Scientist: The target is a molybdate transport system regulatory protein from an unclassified Sarcina: MDNLSSENKKGPLGTSVQVRLTAQDIIFGPGKAMLLEYIEATGSIQEACARMELSYSKGSRMIKKAEKQLGFRLLERRIGGSGGGGSRLTPEAKDLLKKYQALVQRVREDADKAFREIFLS

The starting antibody Fv, numbered sequentially along each chain, is: VH: EVQLVESGGGLVKPGGSLRLSCAASGFTFSDRVMNWVRQAPGKGLEWVGRIGSKPYRAPTDYAAPVKGRFTISRDDSKNTLYLQMNSLKSEDTAVYYCTTPNGYSLLLAAFQYWGQGTLVTVSS VL: QSVLTQPPSVSGAPGQRVTISCTGSSSNIGGDNNVYWYQQLPGTAPKLIIYGNSYRPSGVPDRFSASKSGPSASLAITGLQAEDEADYYCQSGEGNGSLVQVFGTGTKVTVL

Predicted structure:
């Protein structure tokens, strides 16, 4: 006989949770967060979009829409970026990402705990 | 409970190859960022590399000492993470852990869940 | 490859407070990268005890706390207990964003 399913040792059953920030509608979620993460890491909207297999035009629209909804800029020109096209996150965008990442970590940890308590009790 | 179980470690000569596996259960594997971390005997932790989740195109990133020699891959149908190690050197001797944050962000590196590790020994 | 510097060891009596420093540079801790802390008991895998500079996972006692300032971070353990005797590691992203990760040199905490 297998171990009791309350320990979840035998299968892939678990939870998948996505977190989105809203006001009247969805303003920020996993896709926009990842795009900003890649922009910060590469310094380039075009390279970030390429890594996500998004067109530049779609990625640019995602950023512009988020800026309008949030009420602050997410991107600024890199200081000293004389080679053209340099971008980095604004201080406001970095703060948003840090808080969003912490929120996601907490929510998914709580979901795992609730899953064990409810499904494996 | 979340489980990560590494396998495939062993003794190998310098210049050789090994493939490590990490079997995952207790969570939805396909939407997780997966990482390898190693620890040489009696030494500290060293990040090896990462592979992103399938919805975000599974991008890979590597630590400088292993770039070009190691390849991380994943098979979401088998809930398995892989580390292909080529051109092995004595300094690659370590316990190799698979580990994952509790999230999907590539920048979130809060490694919540760990396997028990598998030992790779590179010795002539 | 960059490394974060920690003292090799710290010690304290039961009930006391110990702190562990983690010193990096502008390319990691000082560059807006998150700091993480791990506890590793002998013969076991590391356990996450701090993420996002100062947040505790569920099940980690509030006697563990952390902060960062500039290129440095600190873990504090108050009310030191025998089970806190372990190795402790900090971690941060390196370079642009946090796509590359680096760990600290590790600190052995001894309970006297």
């Amino acid at each position: 006989m297998d171990n009791l399913s309350s320990e979840n040792k035998k299968g892939p059953l678990g939870t998948s949770v996505q977190v989105r920030l809203t006001a009247q509608d969805i303003i920020f979620g996993p896709g926009k967060a990842m795009l900003l993460e890649y922009i910060e890491a590469t310094g380039s909207i075009q390279e970030a979009c390429a890594r996500m297999e998004l067109s530049y035009s779609k990625g640019s629209r995602m950023i512009k829409k988020a800026e309008k909804q949030l009420g602050f800029r997410l991107l600024e020109r890199r200081i000293g970026g004389s080679g053209g096209g340099g971008s980095r996150l604004t201080p406001e965008a970095k703060d948003l990402l840090k808080k969003y990442q912490a929120l996601v970590q907490r929510v998914r940890e709580d979901a795992d705990k609730a899953f064990r308590e409810i499904f494996l009790s | 409970e979340v489980q990560l179980v590494e396998s495939g470690g062993g003794l190998v000569k310098p210049g050789g190859s090994l493939r490590l596996s990490c079997a995952a259960s207790g969570f939805t594997f396909s939407d997780r960022v997966m990482n390898w971390v190693r620890q040489a005997p009696g030494k500290g932790l060293e990040w090896v590399g990462r592979i992103g989740s399938k919805p975000y195109r599974a991008p890979t990133d590597y630590a400088a000492p292993v770039k070009g020699r190691f390849t991380i891959s994943r098979d979401d149908s088998k809930n398995t993470l892989y580390l292909q190690m080529n051109s092995l050197k004595s300094e690659d001797t370590a316990v190799y852990y698979c580990t994952t944050p509790n999230g999907y962000s590539l920048l979130l590196a809060a490694f919540q869940y760990w396997g028990q590790g598998t030992l790779v020994t590179v010795s002539s | 490859q960059s490394v974060l510097t920690q003292p090799p060891s710290v010690s304290g009596a039961p009930g006391q407070r110990v702190t562990i420093s983690c010193t990096g540079s502008s390319s990691n801790i000082g560059g807006d990268n998150n700091v993480y802390w791990y506890q590793q008991l002998p013969g076991t895998a590391p356990k996450l005890i701090i993420y996002g500079n100062s947040y505790r996972p569920s099940g980690v006692p509030d006697r563990f706390s952390a902060s960062k300032s500039g290129p440095s971070a600190s873990l504090a353990i108050t009310g030191l207990q025998a089970e806190d005797e372990a190795d402790y590691y900090c971690q941060s992203g390196e370079g642009n964003g946090s796509l590359v990760q680096v760990f600290g040199t590790g600190t052995k905490v001894t309970v006297l």

Colleague: All structures and binding effects here are computed predictions, not laboratory measurements.

Scientist: What does VH N102S/VL S58D do? VH Asn102 hydrogen-bonds to target Arg108 and Asp112, and VL Ser58 touches target Glu109.

Colleague: Predicted binding is unchanged, so the parent stays. Ser102 trades the Asp112 bond for contacts with target Gln105 and Glu109. Asp58 forms a salt bridge with target Lys113 but sits near the like-charged Glu109, so the effects may cancel.

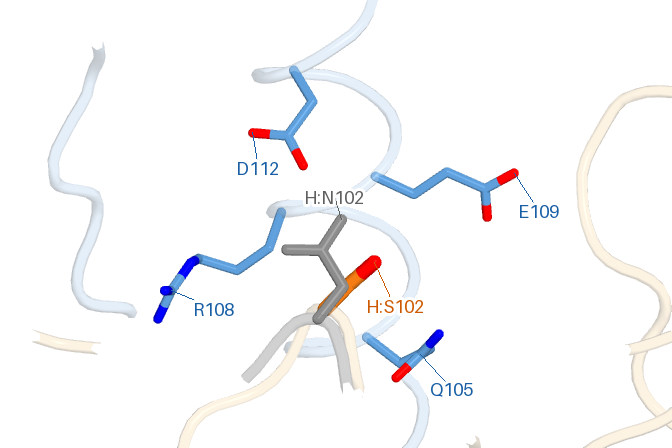
VH N102S near target Gln105, Arg108, Glu109 and Asp112, with the old side chain gray, the new one orange and target residues blue. Dashes in these pictures mark polar contacts in a single prediction; the text counts only contacts that most of the models share.

Scientist: And VH Y56S/VL Y51I? VH Tyr56, in CDR-H2, rests on target Pro30, Gly31 and Met34, and framework VL Tyr51 on target Gln105.

Colleague: This variant is predicted to be harmful, with no reliable binding pose. Losing broad aromatic surfaces may cost packing, though either replacement could be responsible.

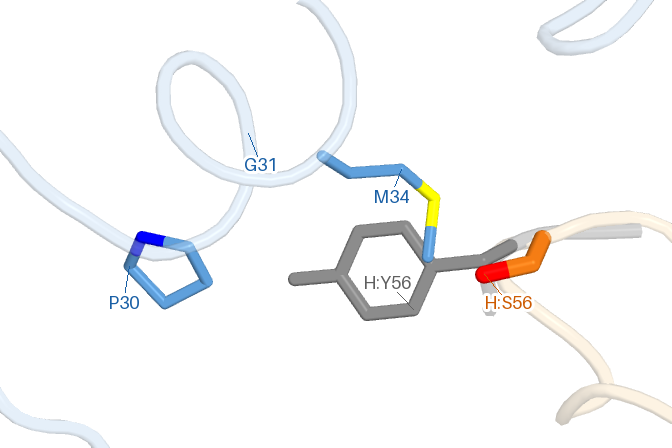
VH Y56S overlaid on the parent's pose, beside target Pro30, Gly31 and Met34.

Scientist: In VL Y55H/G97S, Tyr55 starts against target Ala102, while Gly97 grazes target Glu40 and Ala41. What follows?

Colleague: Predicted affinity is lower, and the antibody cannot be placed confidently. Histidine may cover alanine less well, or the loop may need glycine's small size.

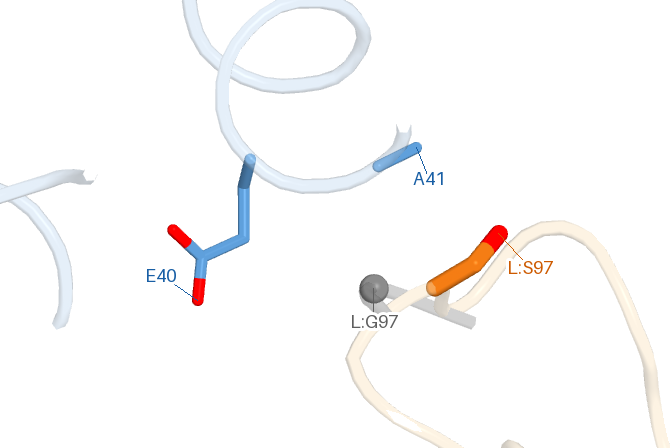
VL G97S overlaid on the parent's pose, near target Glu40 and Ala41.

Scientist: What about VH Y104T/S105R in CDR-H3? Tyr104 lies against target Gln18, Pro30, Val104 and Arg108 and hydrogen-bonds to target Val19 and Tyr100. Ser105 bonds to target Glu37.

Colleague: The pair is predicted to be deleterious, leaving the pose uncertain. Threonine probably cannot fill the ring's space, and arginine may be too long here.

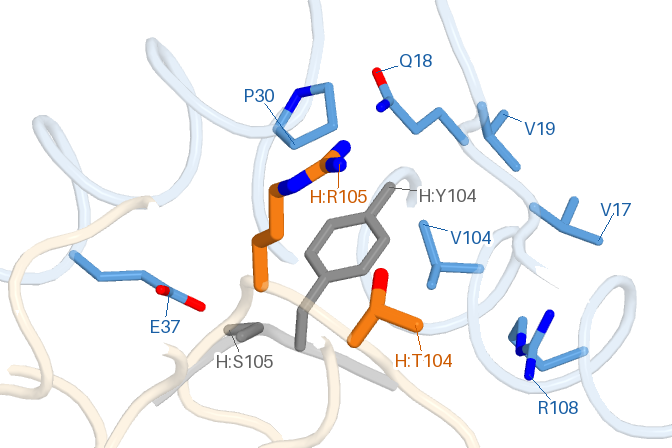
VH Y104T/S105R among target Gln18, Val19, Pro30, Glu37, Val104 and Arg108.

Scientist: How does VH D31N/S105K fare? Asp31 bonds to target Ser16 and pairs with target Arg108, while Ser105 has its Glu37 bond.

Colleague: Predicted binding is reduced, without a dependable pose. Asparagine lacks the charge for the salt bridge, and lysine may crowd the site despite complementing Glu37.

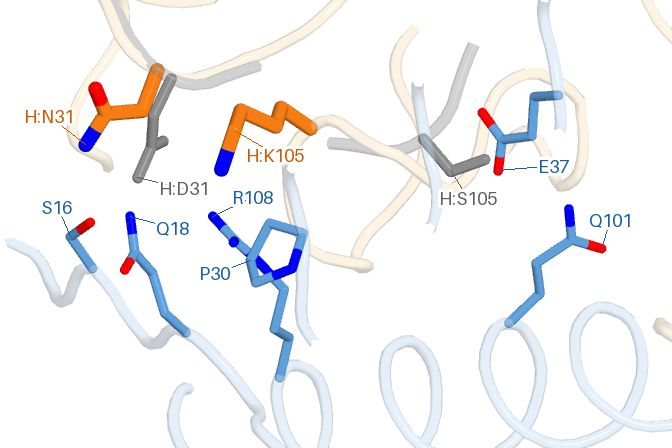
VH D31N/S105K overlaid on the parent's pose, with target Ser16, Glu37 and Arg108.

Scientist: VL Gly93, in CDR-L3, has no steady target contact. What happens with G93W?

Colleague: It is predicted to be beneficial, and becomes the parent. Trp93 makes no stable contact either. VL Asn34 gains target Lys98 and VL Tyr51 gains target Ala102, while other contacts vanish, including VL Asp32's salt bridge with target Lys94. The contacts don't explain the gain, which may be indirect.

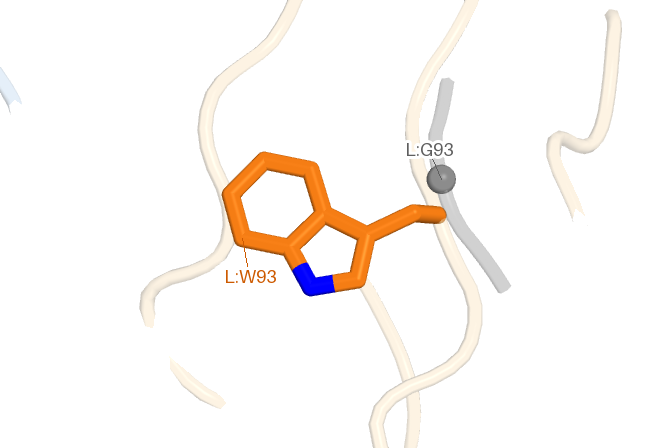
VL G93W, with no target residue close enough to draw.

Scientist: And VH S105Y/Q112N? Ser105 now only brushes target Glu37, and Gln112 hydrogen-bonds to target Gln105.

Colleague: Together they are predicted to be damaging, and no convincing pose emerges. Bulk at VH 105 again looks suspect, although the shorter Asn112 might also miss its partner.

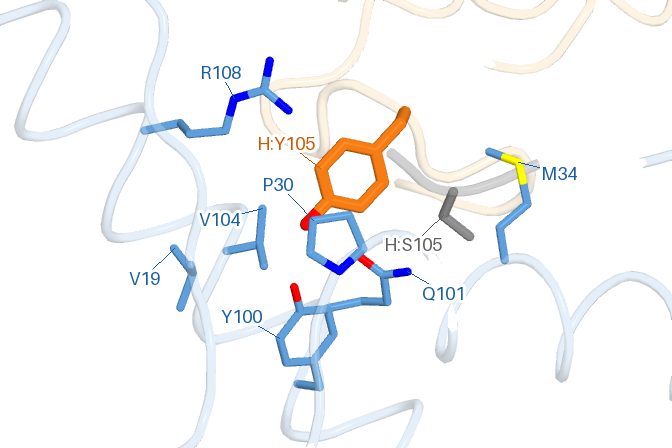
VH S105Y overlaid on the parent's pose, near target Pro30, Met34, Tyr100 and Gln101.

Scientist: What of VH L106I/Q112R, where Leu106 skims target Glu37 and Gln112 bonds to target Gln105?

Colleague: That is predicted to be neutral, and is not kept. Ile106 meets target Met34 and Tyr38, its backbone bonding to Glu37, while Arg112 pairs with target Glu109. The new contacts may merely offset the lost bond.

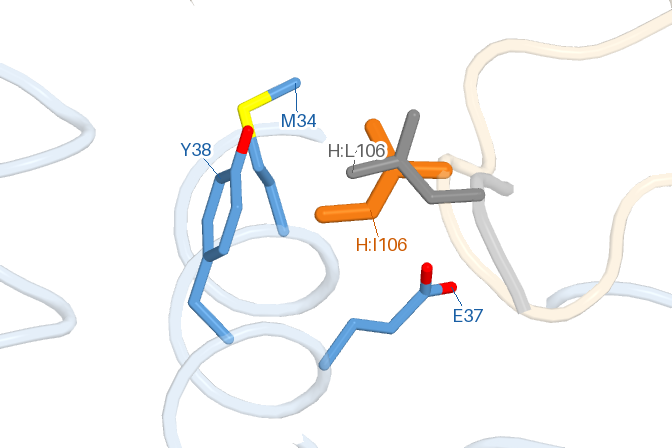
VH L106I with target Met34, Glu37 and Tyr38.

Scientist: Consider VH Y56W/L108F. Tyr56 sits on target Met34, and Leu108 lightly touches target Glu37 and Gln101.

Colleague: Predicted affinity is higher, giving a new parent. Trp56 spreads over target Pro30, Gly31, Met34 and Met52, and Phe108 nestles against target Glu37, Leu97, Lys98 and Gln101. Larger rings plausibly bury more nonpolar surface, consistent with the result for serine at VH 56.

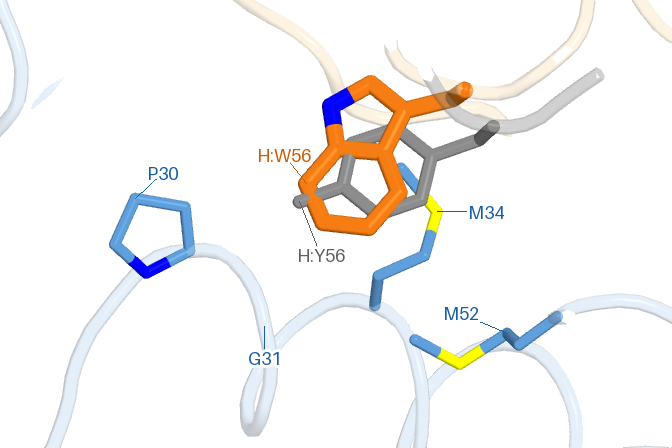
VH Y56W beside target Pro30, Gly31, Met34 and Met52.

Scientist: How about VH L106I/VL L99A? VH Leu106 now contacts target Met34, Glu37 and Tyr38, and VL Leu99 rests on target Ala41.

Colleague: Predicted binding is improved, and both are carried forward. Ile106 keeps Glu37 and Tyr38, and Ala99 keeps Ala41. VH Pro59 reaches Tyr38, VH Asp61 forms a salt bridge with target Arg51, and VH Asn102 bonds to target Gln105's backbone. The smaller alanine may let the chains settle closer, but its effect is not isolated.

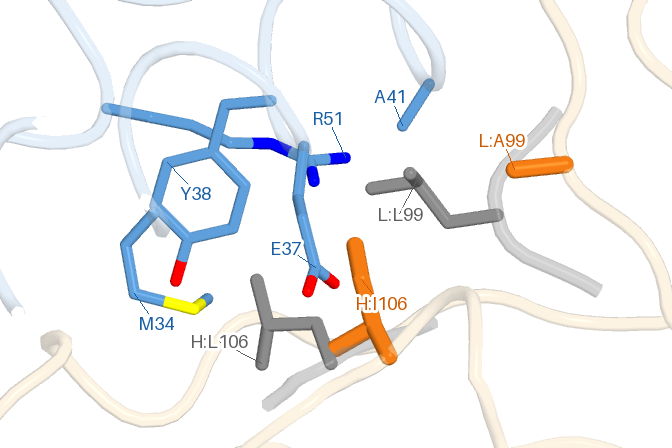
VH L106I/VL L99A with target Met34, Glu37, Tyr38, Ala41 and Arg51.

Scientist: And VH T28A/VL G97A? VH Thr28 bonds to target Thr15's backbone, and VL Gly97 has faint contacts around target Ala41.

Colleague: These are predicted to be tolerated, and the parent stands. Ala28 rests on target Ser16 and Ala97 grazes Ala41, suggesting that the threonine bond is dispensable and a methyl group fits at VL 97.

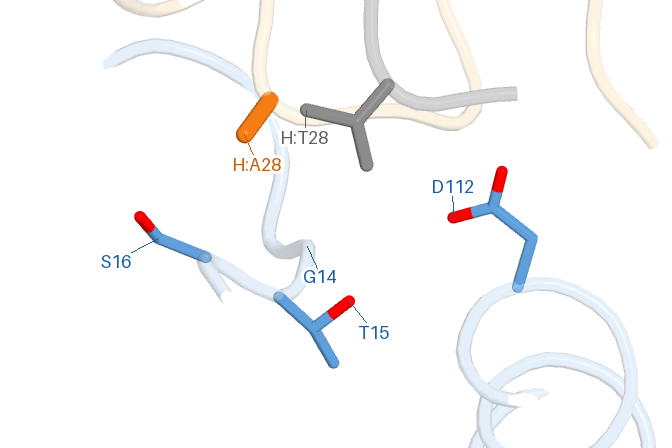
VH T28A near target Gly14, Thr15 and Ser16.

Scientist: What comes of VH F108Y/VL G52I? VH Phe108 lies against target Glu37, Leu97, Lys98 and Gln101, while VL Gly52 hardly reaches Lys98.

Colleague: Predicted affinity holds level, so neither is adopted. Tyr108 adds a bond to target Glu40, and Ile52 covers target Lys98, Gln101 and Ala102. Losses elsewhere, including VL Asn33's bond to target Lys94, may balance this.

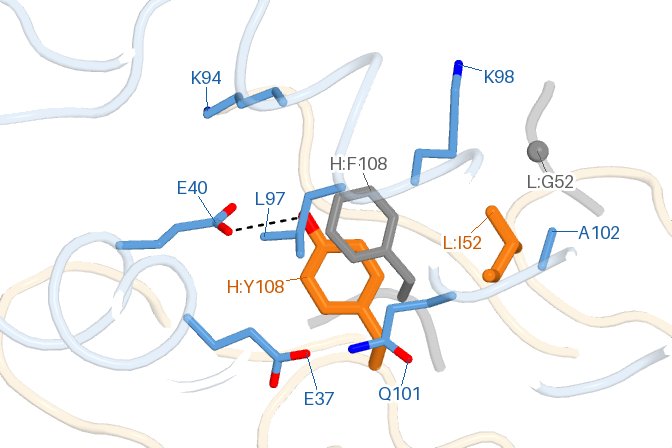
VH F108Y/VL G52I with target Glu37, Glu40, Leu97, Lys98, Gln101 and Ala102.

Scientist: And VH G26M/F108L? Gly26's backbone bonds to target Arg116, and Phe108 occupies that same patch.

Colleague: The variant is predicted to be harmless, but does not displace the parent. Met26 touches target Leu120 instead, and Leu108 keeps phenylalanine's partners. This hints that Trp56 mattered more than Phe108 earlier.

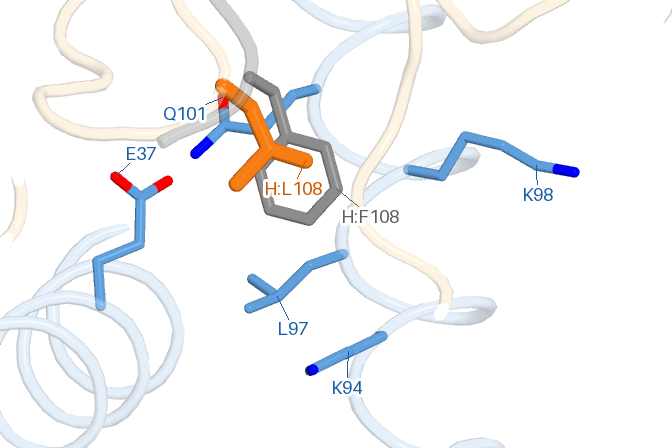
VH F108L against target Glu37, Leu97, Lys98 and Gln101.

Scientist: What does VH P101A do, given that Pro101 makes no lasting target contact?

Colleague: Predicted binding is essentially unchanged, and proline stays. Ala101 also lacks steady contacts, though VH Ser77 now touches target Lys10. The loop apparently does not need proline's rigidity.

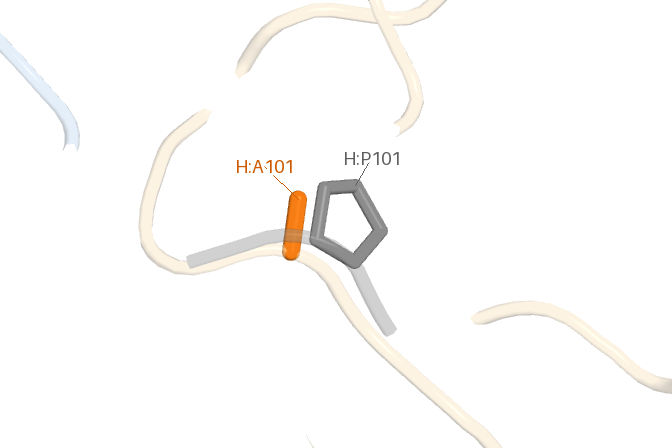
VH P101A, with no target residue near enough to show.

Scientist: Which design is best overall?

Colleague: The one carrying VH Y56W/L106I/L108F and VL G93W/L99A. Its predicted binding is far better than the starting design's, with moderate confidence in the interface.

Its sequence is: VH: EVQLVESGGGLVKPGGSLRLSCAASGFTFSDRVMNWVRQAPGKGLEWVGRIGSKPWRAPTDYAAPVKGRFTISRDDSKNTLYLQMNSLKSEDTAVYYCTTPNGYSILFAAFQYWGQGTLVTVSS VL: QSVLTQPPSVSGAPGQRVTISCTGSSSNIGGDNNVYWYQQLPGTAPKLIIYGNSYRPSGVPDRFSASKSGPSASLAITGLQAEDEADYYCQSWEGNGSAVQVFGTGTKVTVL

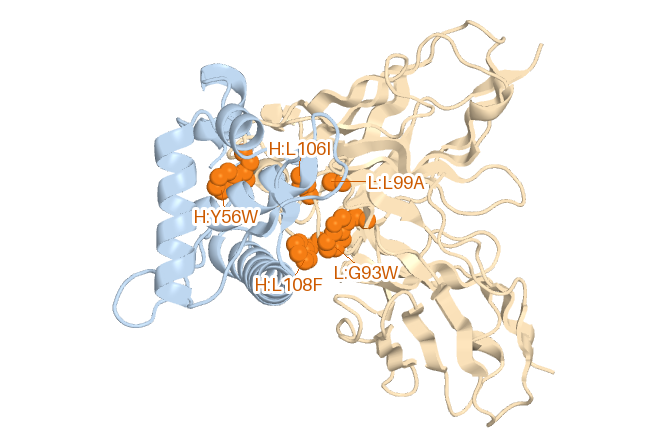
The final complex, with the target pale blue, the binder pale orange and side chains that differ from the start as orange spheres.

Scientist: What does this target want from a binder?

Colleague: The predictions favor a large aromatic at VH 56 over target Pro30, Gly31, Met34 and Met52. CDR-H3 supplies the core: tyrosine at 104, serine at 105 bonding to target Glu37, an aliphatic residue at 106 against target Tyr38, and leucine or an aromatic at 108 beside target Leu97. Around it, VH Asp31, Arg32, Arg57 and Asp61 pair with target Arg108, Asp112, Glu53 and Arg51, respectively. In VL, they favor tryptophan at 93, alanine at 99, and tyrosines at 51 and 55 against target Ala102.

They argue against bulk at VH 105, shrinking the contacting tyrosines and neutralizing VH Asp31, though each warning comes from paired replacements. Extra contacts alone do not reliably raise predicted affinity.